Interviewer: The target is ferrous iron transport protein A, from the TACK group of archaea. Here is its sequence: MNNSDENKKRVSLTELRAGESGTVVAIIPSHGRGRGCGHARRIMEMGITPGTRITVIGSAPFHGPIEVLVRGSRIVVGRGIAERIIVEVYRSNGKDD
The starting design is an antibody Fv, given as HC and then LC: VH: QVQLVQSGAEVKKPGSSVKVSCKASGGNLLYYLISWVRQAPGQGLEWMGWIAPVLEKTNYAQKFQGRVIITADESSNTAYMELNSLKSEDTAVYYCAKGDFGSLSSSDYDTDDALDIWGQGTMVTVSS VL: DIVLTQTPLSLPVSLGDQASISCRSSQSLLHSNGNTYLHWYLQKPGQSPKLLIYKVSNRESGVPDRFSGSGSGTDFTLKISRVEAEDLGVYFCSQNVKNNRFTFGAGTKLELK

Co-folded model of the target and the binder:
Amino acid sequence: MNNSDENKKRVSLTELRAGESGTVVAIIPSHGRGRGCGHARRIMEMGITPGTRITVIGSAPFHGPIEVLVRGSRIVVGRGIAERIIVEVYRSNGKDD
Amino acid sequence: QVQLVQSGAEVKKPGSSVKVSCKASGGNLLYYLISWVRQAPGQGLEWMGWIAPVLEKTNYAQKFQGRVIITADESSNTAYMELNSLKSEDTAVYYCAKGDFGSLSSSDYDTDDALDIWGQGTMVTVSS
Amino acid sequence: DIVLTQTPLSLPVSLGDQASISCRSSQSLLHSNGNTYLHWYLQKPGQSPKLLIYKVSNRESGVPDRFSGSGSGTDFTLKISRVEAEDLGVYFCSQNVKNNRFTFGAGTKLELK
């Protein structure tokens, strides 16, 4: 229904604030011109798979790595990898485009 | 090898609607930015809008805002463009084309790349 | 909207000639990420557009090295060092620097004299 979906957003993991949680919905392959994606395999080997709940603990300054909680474990994820992890979060509709 | 295959030609009356499909094969539509571009006979290319299915997000050219609806069906790996309230000037070939994501920050929903794969085009003729 | 102006609109050539096509933008196509979002397409009669050059100077896979792109900011050029029959058609420049909102030049028809 439209009302329940107004607060649901799909965003890159890098857009989550510290303490914010989301459910992984997709892992976008590396920049594609028909090439494979080492990022997706590496991400899934860390236990980050579609359907998995993920929480941002914090991030290093200067766009550094992001620390996340996944399946009870703390994992440090580089921003290049984190950017490709798409999560579904519930937020107000303050972001417009 | 990714391919985009579009639905067949259509002849429509003024005031009606058309819905053109664009099925991806050899790749997953979820991960693409799908644009729709049209070309009237003897004319140039005119961008209509895009959909980013993974983000559940669309962006429409101002000229088509309110008349165009772009959607995607992940289960069938197919994007759709619906154009309503058709007029004779809507007679054109309609293309779908894909780009890949570069930056995914909310302020930069840009591809780093151009539209690298195009569908074969769908002729839509609007006549009385 | 960002306007792209191509010159010339028609470019008659003989096979083996050099060809040069200009694209001028109403605004800079340089993005804050350091990339310049100017691309070139070829549309042969009865076919879909085909990507030739992306981000000013990068040839798409399978595009012969007789095609080269150059430029910066607002002024861009596509060059063909030795025109072949398969190069005939309409060339479009395009940009998507802001929010992936594409615009296209009006096209340059490369045709035999």
No binding has been measured for anything discussed here; the structures and the effects of every edit are computed predictions.

Interviewer: Take the starting design as the first template, meaning the best design so far, and number each chain sequentially. What happens with HC G102Q plus HC D116E?

Designer: In the template, the backbone of HC G102 hydrogen-bonds to target R84, and HC D116 forms a salt bridge with target R33. The double variant is predicted to bind much more weakly, so the template stays. Its modelled complex is too uncertain to read new contacts from. D116E keeps the negative charge, while G102Q adds a sizeable polar side chain where there was none. That bulk may be the problem, but the pair can't separate the two effects.

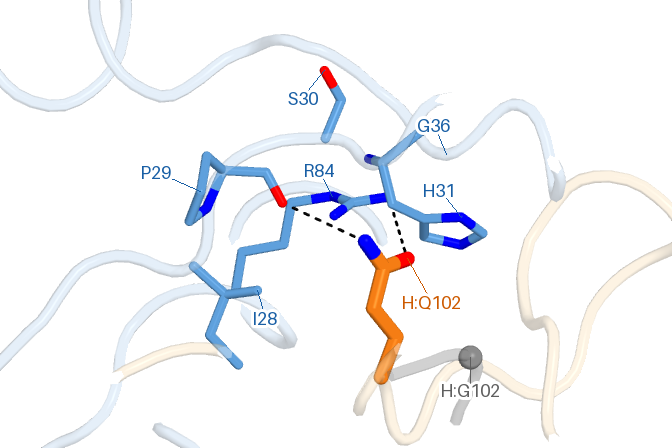
Close-up of HC G102Q, with the old side chain gray, the new one orange, and target residues I28, P29, S30, H31, G36 and R84 blue. Each close-up shows one of several predicted models, with close polar atoms joined by dashes; the discussion ignores those that don't recur across predictions.

Interviewer: And a smaller side chain at the same place, HC G102S on its own?

Designer: The starting point is the same backbone hydrogen bond to target R84. This variant is a poorer predicted binder than the template, which is kept. Again the model doesn't settle on a dependable arrangement. Serine is small, so one inference is that in this template even a modest side chain at 102 disturbs the loop's fit beside R84.

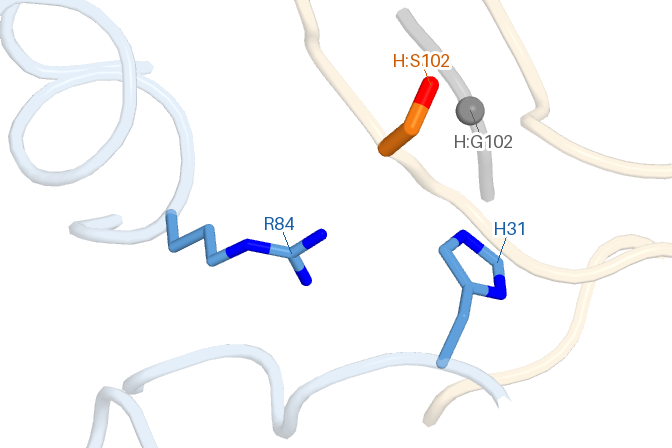
Close-up of HC G102S, with target residues H31 and R84.

Interviewer: Next, three substitutions together: HC Y31F, HC D100Q and HC S106G.

Designer: HC Y31 packs against target I28 and P29. HC D100 only grazes target G32, and HC S106 makes slight contact with target E15. Together the three substitutions are predicted to impair binding, and the template is unchanged. No trustworthy contacts can be read for the new residues. Y31F removes a hydroxyl, D100Q a negative charge and S106G a small polar side chain; any of these losses could matter, and nothing here singles one out.

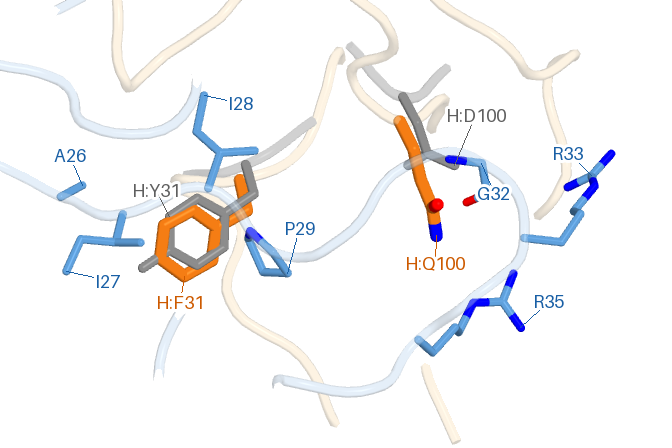
Close-up of HC Y31F and HC D100Q, with target residues A26, I27, I28, P29, G32, R33 and R35.

Interviewer: What about HC Y31T, HC V54Y and HC S106W?

Designer: HC Y31 has the I28 and P29 contacts just described, HC V54 packs on target I28 and I86, and HC S106 lies at the edge of target E15. Computed binding goes down sharply, so none of these edits is carried forward. The predicted complex is not well defined. Two small residues become large aromatic ones while a large one shrinks, so a clash of sizes is plausible, though its source can't be assigned.

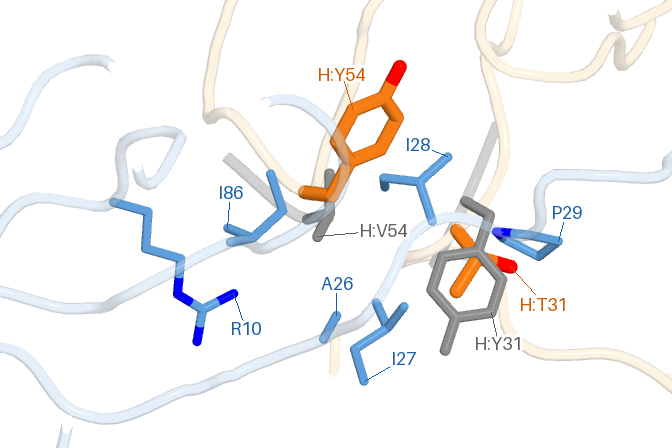
Close-up of HC V54Y and HC Y31T, with target residues R10, A26, I27, I28, P29 and I86.

Interviewer: Now HC Y31D alone, trading that aromatic ring for a small acid.

Designer: The tyrosine's packing on target I28 and P29 is what is at stake. This variant is predicted to bind more tightly and becomes the new template, so D31 is carried forward. D31 still packs on P29 but loses I28, while the backbone of HC S105 gains a hydrogen bond to target E83. A negative charge may suit a target surface that includes R10 and R33, although the model shows no salt bridge from D31.

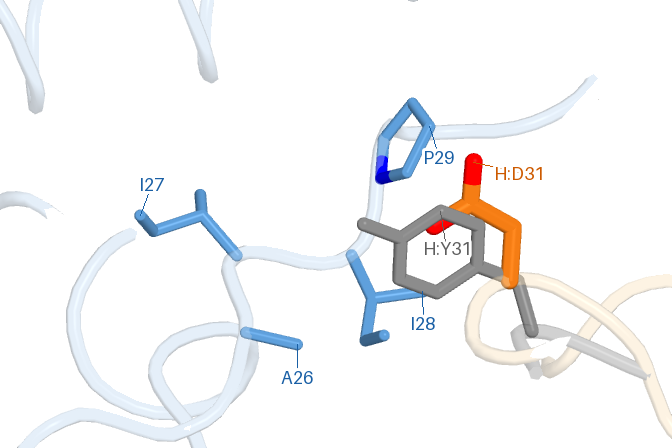
Close-up of HC Y31D, with target residues A26, I27, I28 and P29.

Interviewer: On that template, how do HC F101Y and HC T111G fare?

Designer: HC F101 packs on target I28, and its backbone hydrogen-bonds to target R84; HC T111 has no steady contact with the target. The pair is a better predicted binder, and both edits enter the template. Y101 keeps both of the phenylalanine's contacts, and G111 still touches nothing consistently. The contacts therefore don't explain the gain. Tyrosine preserves the aromatic ring and adds a hydroxyl, but the credit can't be divided between the two edits.

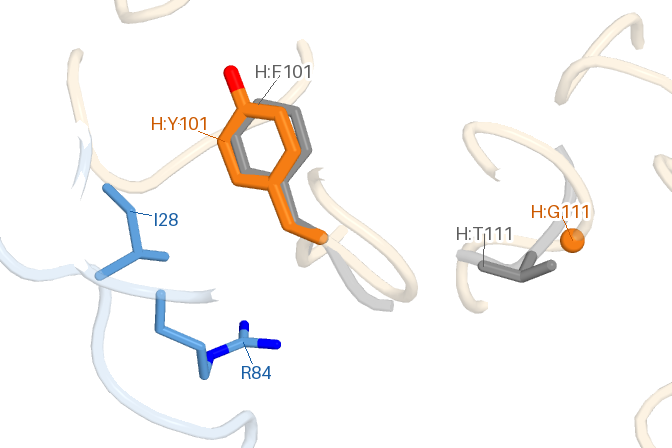
Close-up of HC F101Y and HC T111G, with target residues I28 and R84.

Interviewer: And HC N28S?

Designer: HC N28 has no lasting contact with the target. The substitution is predicted to be harmless, with binding about the same, and the template is left as it was. S28 makes no steady contact either. Swapping one small polar residue for another away from the contact surface would be expected to change little.

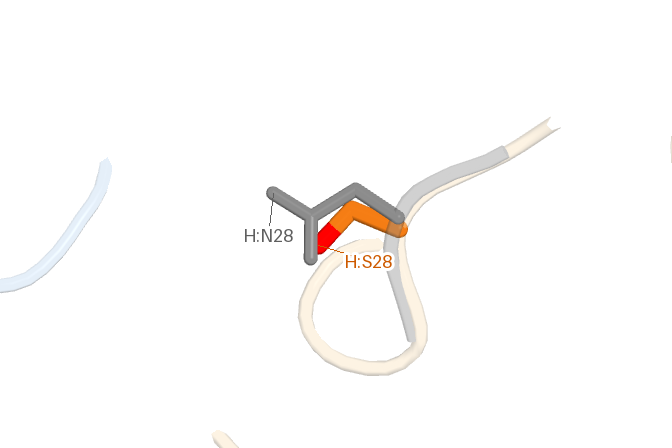
Close-up of HC N28S, with no target residue near enough to be drawn.

Interviewer: Then HC D100N, HC L104E and HC S105A, all in one variant.

Designer: HC D100 now hydrogen-bonds to target H31 and packs on it. HC L104 packs on target I28, R84 and I86, with a backbone hydrogen bond to target E83, and HC S105 packs on target E15. The combination is predicted to be very harmful, and the template stands. Its new contacts can't be read reliably. L104E is a likely contributor, since it replaces a greasy side chain with a negative charge near the target's own E83, but the other two edits may share the blame.

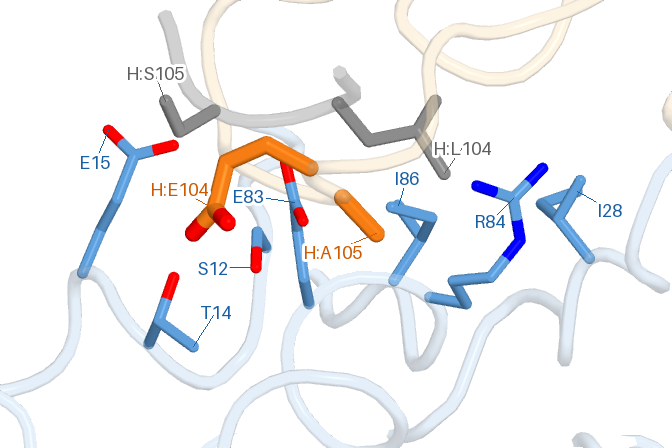
Close-up of HC L104E and HC S105A, laid onto the template's pose, with target residues S12, T14, E15, I28, E83, R84 and I86.

Interviewer: What does a single change, HC Y101D, do?

Designer: Y101 packs on target I28 and holds R84 through its backbone. With aspartate there, the variant is predicted to bind far more weakly, and Y101 is retained. The model gives no dependable placement for D101. This is a lone edit, so the effect belongs to position 101: a small charged side chain is probably a poor replacement for an aromatic ring beside an isoleucine.

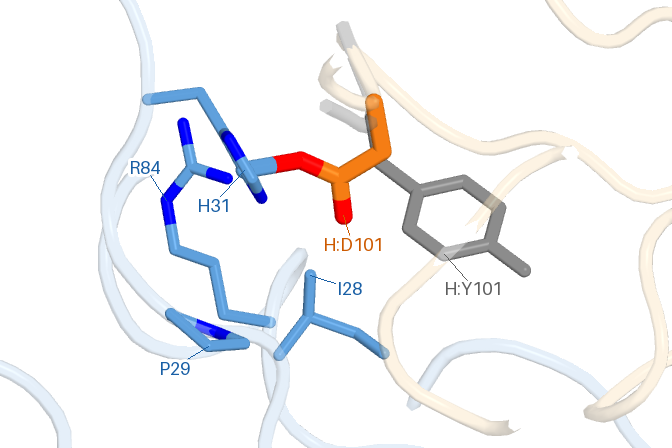
Close-up of HC Y101D, with target residues I28, P29, H31 and R84.

Interviewer: HC G102S comes up again, this time with HC A52K and HC T58K. What is the prediction?

Designer: HC A52 and HC T58 have no steady target contacts, while the backbone of HC G102 hydrogen-bonds to target R84. This variant is predicted to improve binding, and all three substitutions join the template. Even so, K52 and K58 make no steady contacts, S102 only skims R84, and Y101 no longer packs on I28. The contacts don't account for the gain. The lysines add positive charge, which may help at longer range near the target's acidic residues, but that is a guess. G102S alone was unfavorable in the starting design, so its effect seems to depend on its surroundings.

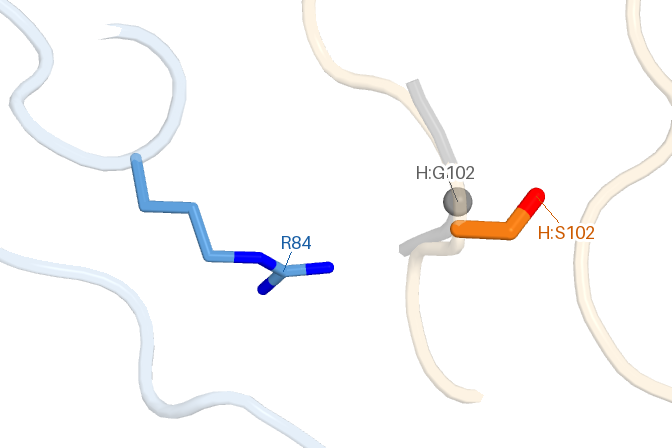
Close-up of HC G102S, with target residue R84.

Interviewer: Next is HC S103A, a very small change.

Designer: HC S103 hydrogen-bonds to target E83. Computed binding drops by a large margin when it becomes alanine, so the serine stays. The variant's interface is too poorly defined to describe. Alanine is close to serine in size but has no hydroxyl, so losing the hydrogen bond to E83 is the natural suspect.

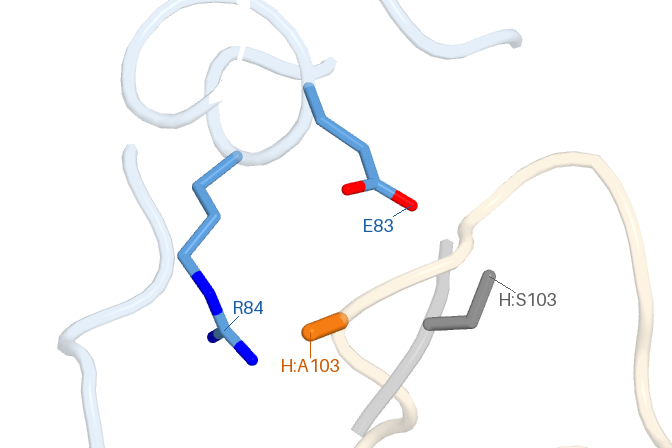
Close-up of HC S103A, laid onto the template's pose, with target residue E83 and R84.

Interviewer: Would HC S103H do the job instead, being polar but larger?

Designer: The same hydrogen bond to target E83 is in play. Histidine makes a poorer predicted binder, and S103 remains in the template. H103 merely brushes E83. Nearby, HC L104 now packs on E83 and the backbone of HC S105 hydrogen-bonds to it, but the backbone of HC V54 loses its hydrogen bond to target R10. Histidine's greater bulk may be what disturbs this region; being polar is evidently not enough.

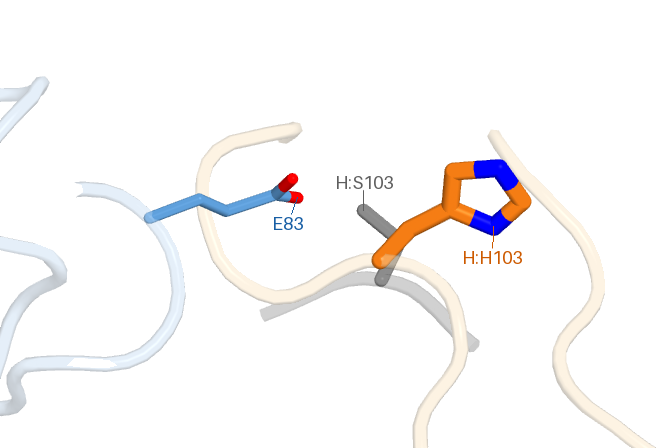
Close-up of HC S103H, with target residue E83.

Interviewer: How about HC L55I, HC D100N and HC S105P together?

Designer: HC L55 packs on target I86, HC D100 hydrogen-bonds to and packs on target H31, and HC S105 lightly meets target E15 and E83. As a group, these substitutions are predicted to weaken binding greatly, and the template doesn't change. No firm contacts emerge. L55I is a mild swap in size and polarity, whereas D100N removes a negative charge beside H31 and S105P brings in a rigid residue. Either of the latter could be costly, but the variant doesn't isolate them.

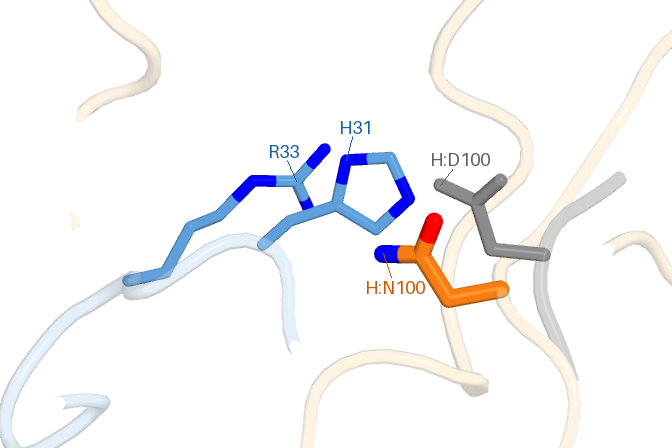
Close-up of HC D100N, with target residues H31 and R33.

Interviewer: And three tyrosines at once: HC S103Y, HC L104Y and HC D116Y?

Designer: S103 offers its hydrogen bond to target E83. L104 packs on target I28, R84 and I86 and has a backbone hydrogen bond to E83, while D116 has no steady contact in this template. The triple variant is predicted to be strongly harmful, so it is set aside. Its pose is too unsure to interpret. Bulky rings at 103 and 104 may not fit where a small serine and a flexible leucine do, though the three effects remain tangled.

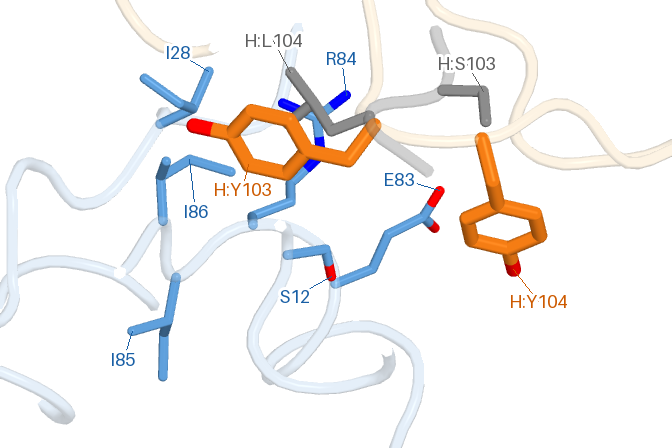
Close-up of HC L104Y and HC S103Y, laid onto the template's pose, with target residues S12, I28, E83, R84, I85 and I86.

Interviewer: Position 101 once more: HC Y101Q?

Designer: In this template, Y101 reaches target R84 through a backbone hydrogen bond. Glutamine is predicted to impair binding, and the tyrosine is kept. Yet Q101 retains that bond, the backbone of HC S102 adds another to R84, HC D116 gains a salt bridge with target R33, and HC E56 is no longer close to the like-charged target E88. On contacts alone this looks favorable, so they don't explain the result. The loss of the aromatic ring is a possible cause.

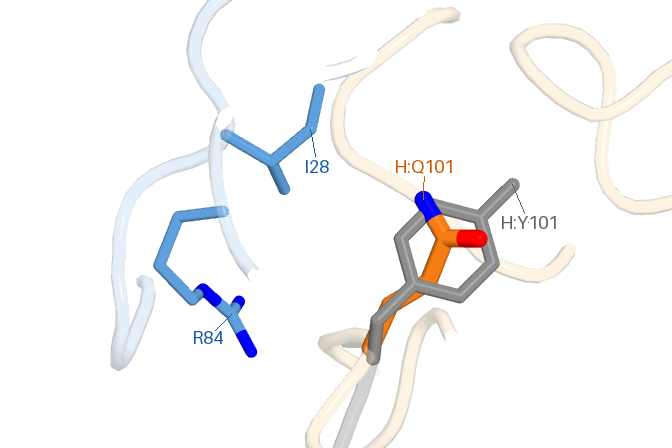
Close-up of HC Y101Q, with target residues I28 and R84.

Interviewer: What about HC L30Q, HC S102L and HC D113V?

Designer: HC L30 lightly touches target R10, A26 and I28, HC S102 skims target R84, and HC D113 has no steady contact. The variant is predicted to bind much more weakly, and the template holds. No clear new interface can be described. L30Q puts a polar group near greasy neighbors, while S102L and D113V put greasy groups in place of polar ones; each is a plausible cost, and none is isolated.

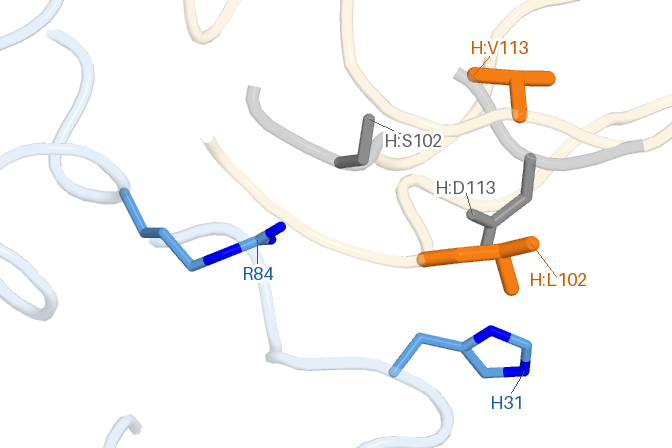
Close-up of HC S102L and HC D113V, laid onto the template's pose, with target residues H31 and R84.

Interviewer: Which design is the overall best, then?

Designer: It is the template carrying HC Y31D, A52K, T58K, F101Y, G102S and T111G, with LC unchanged. It is predicted to bind far more tightly than the starting design. Its sequence, HC and then LC: VH: QVQLVQSGAEVKKPGSSVKVSCKASGGNLLDYLISWVRQAPGQGLEWMGWIKPVLEKKNYAQKFQGRVIITADESSNTAYMELNSLKSEDTAVYYCAKGDYSSLSSSDYDGDDALDIWGQGTMVTVSS VL: DIVLTQTPLSLPVSLGDQASISCRSSQSLLHSNGNTYLHWYLQKPGQSPKLLIYKVSNRESGVPDRFSGSGSGTDFTLKISRVEAEDLGVYFCSQNVKNNRFTFGAGTKLELK

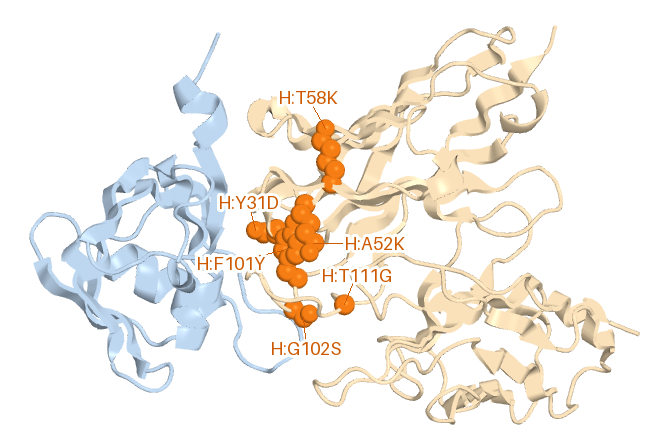
The whole final complex, with the target pale blue, the binder pale orange, and side chains that differ from the start shown as orange spheres.

Interviewer: What does this target want from a binder?

Designer: The predictions favor an interface carried by HC; LC makes no steady contact in the final model. At 54, 55 and 104, greasy side chains of moderate size suit target I28 and I86. Replacing V54 or L104 came with large predicted losses, but always alongside other edits. HC E56 and E74 supply negative charge for salt bridges with target R10, and neither was varied.

The clearest lessons come from single edits. Position 103 favors serine, which hydrogen-bonds to target E83; alanine and histidine are both predicted to be worse. Position 101 favors an aromatic residue, with aspartate and glutamine both unfavorable. Position 31 favors aspartate over the original tyrosine.

Other advice is more tentative. Keeping D100 beside target H31 looks prudent, since every variant that changed it did worse, though never alone. Serine at 102 is favored only together with K52 and K58, and how those lysines might help is unclear. What to avoid, on these predictions, is a negative charge at 101, loss of the serine at 103, and, with less certainty, bulky or charged replacements among the greasy contacts.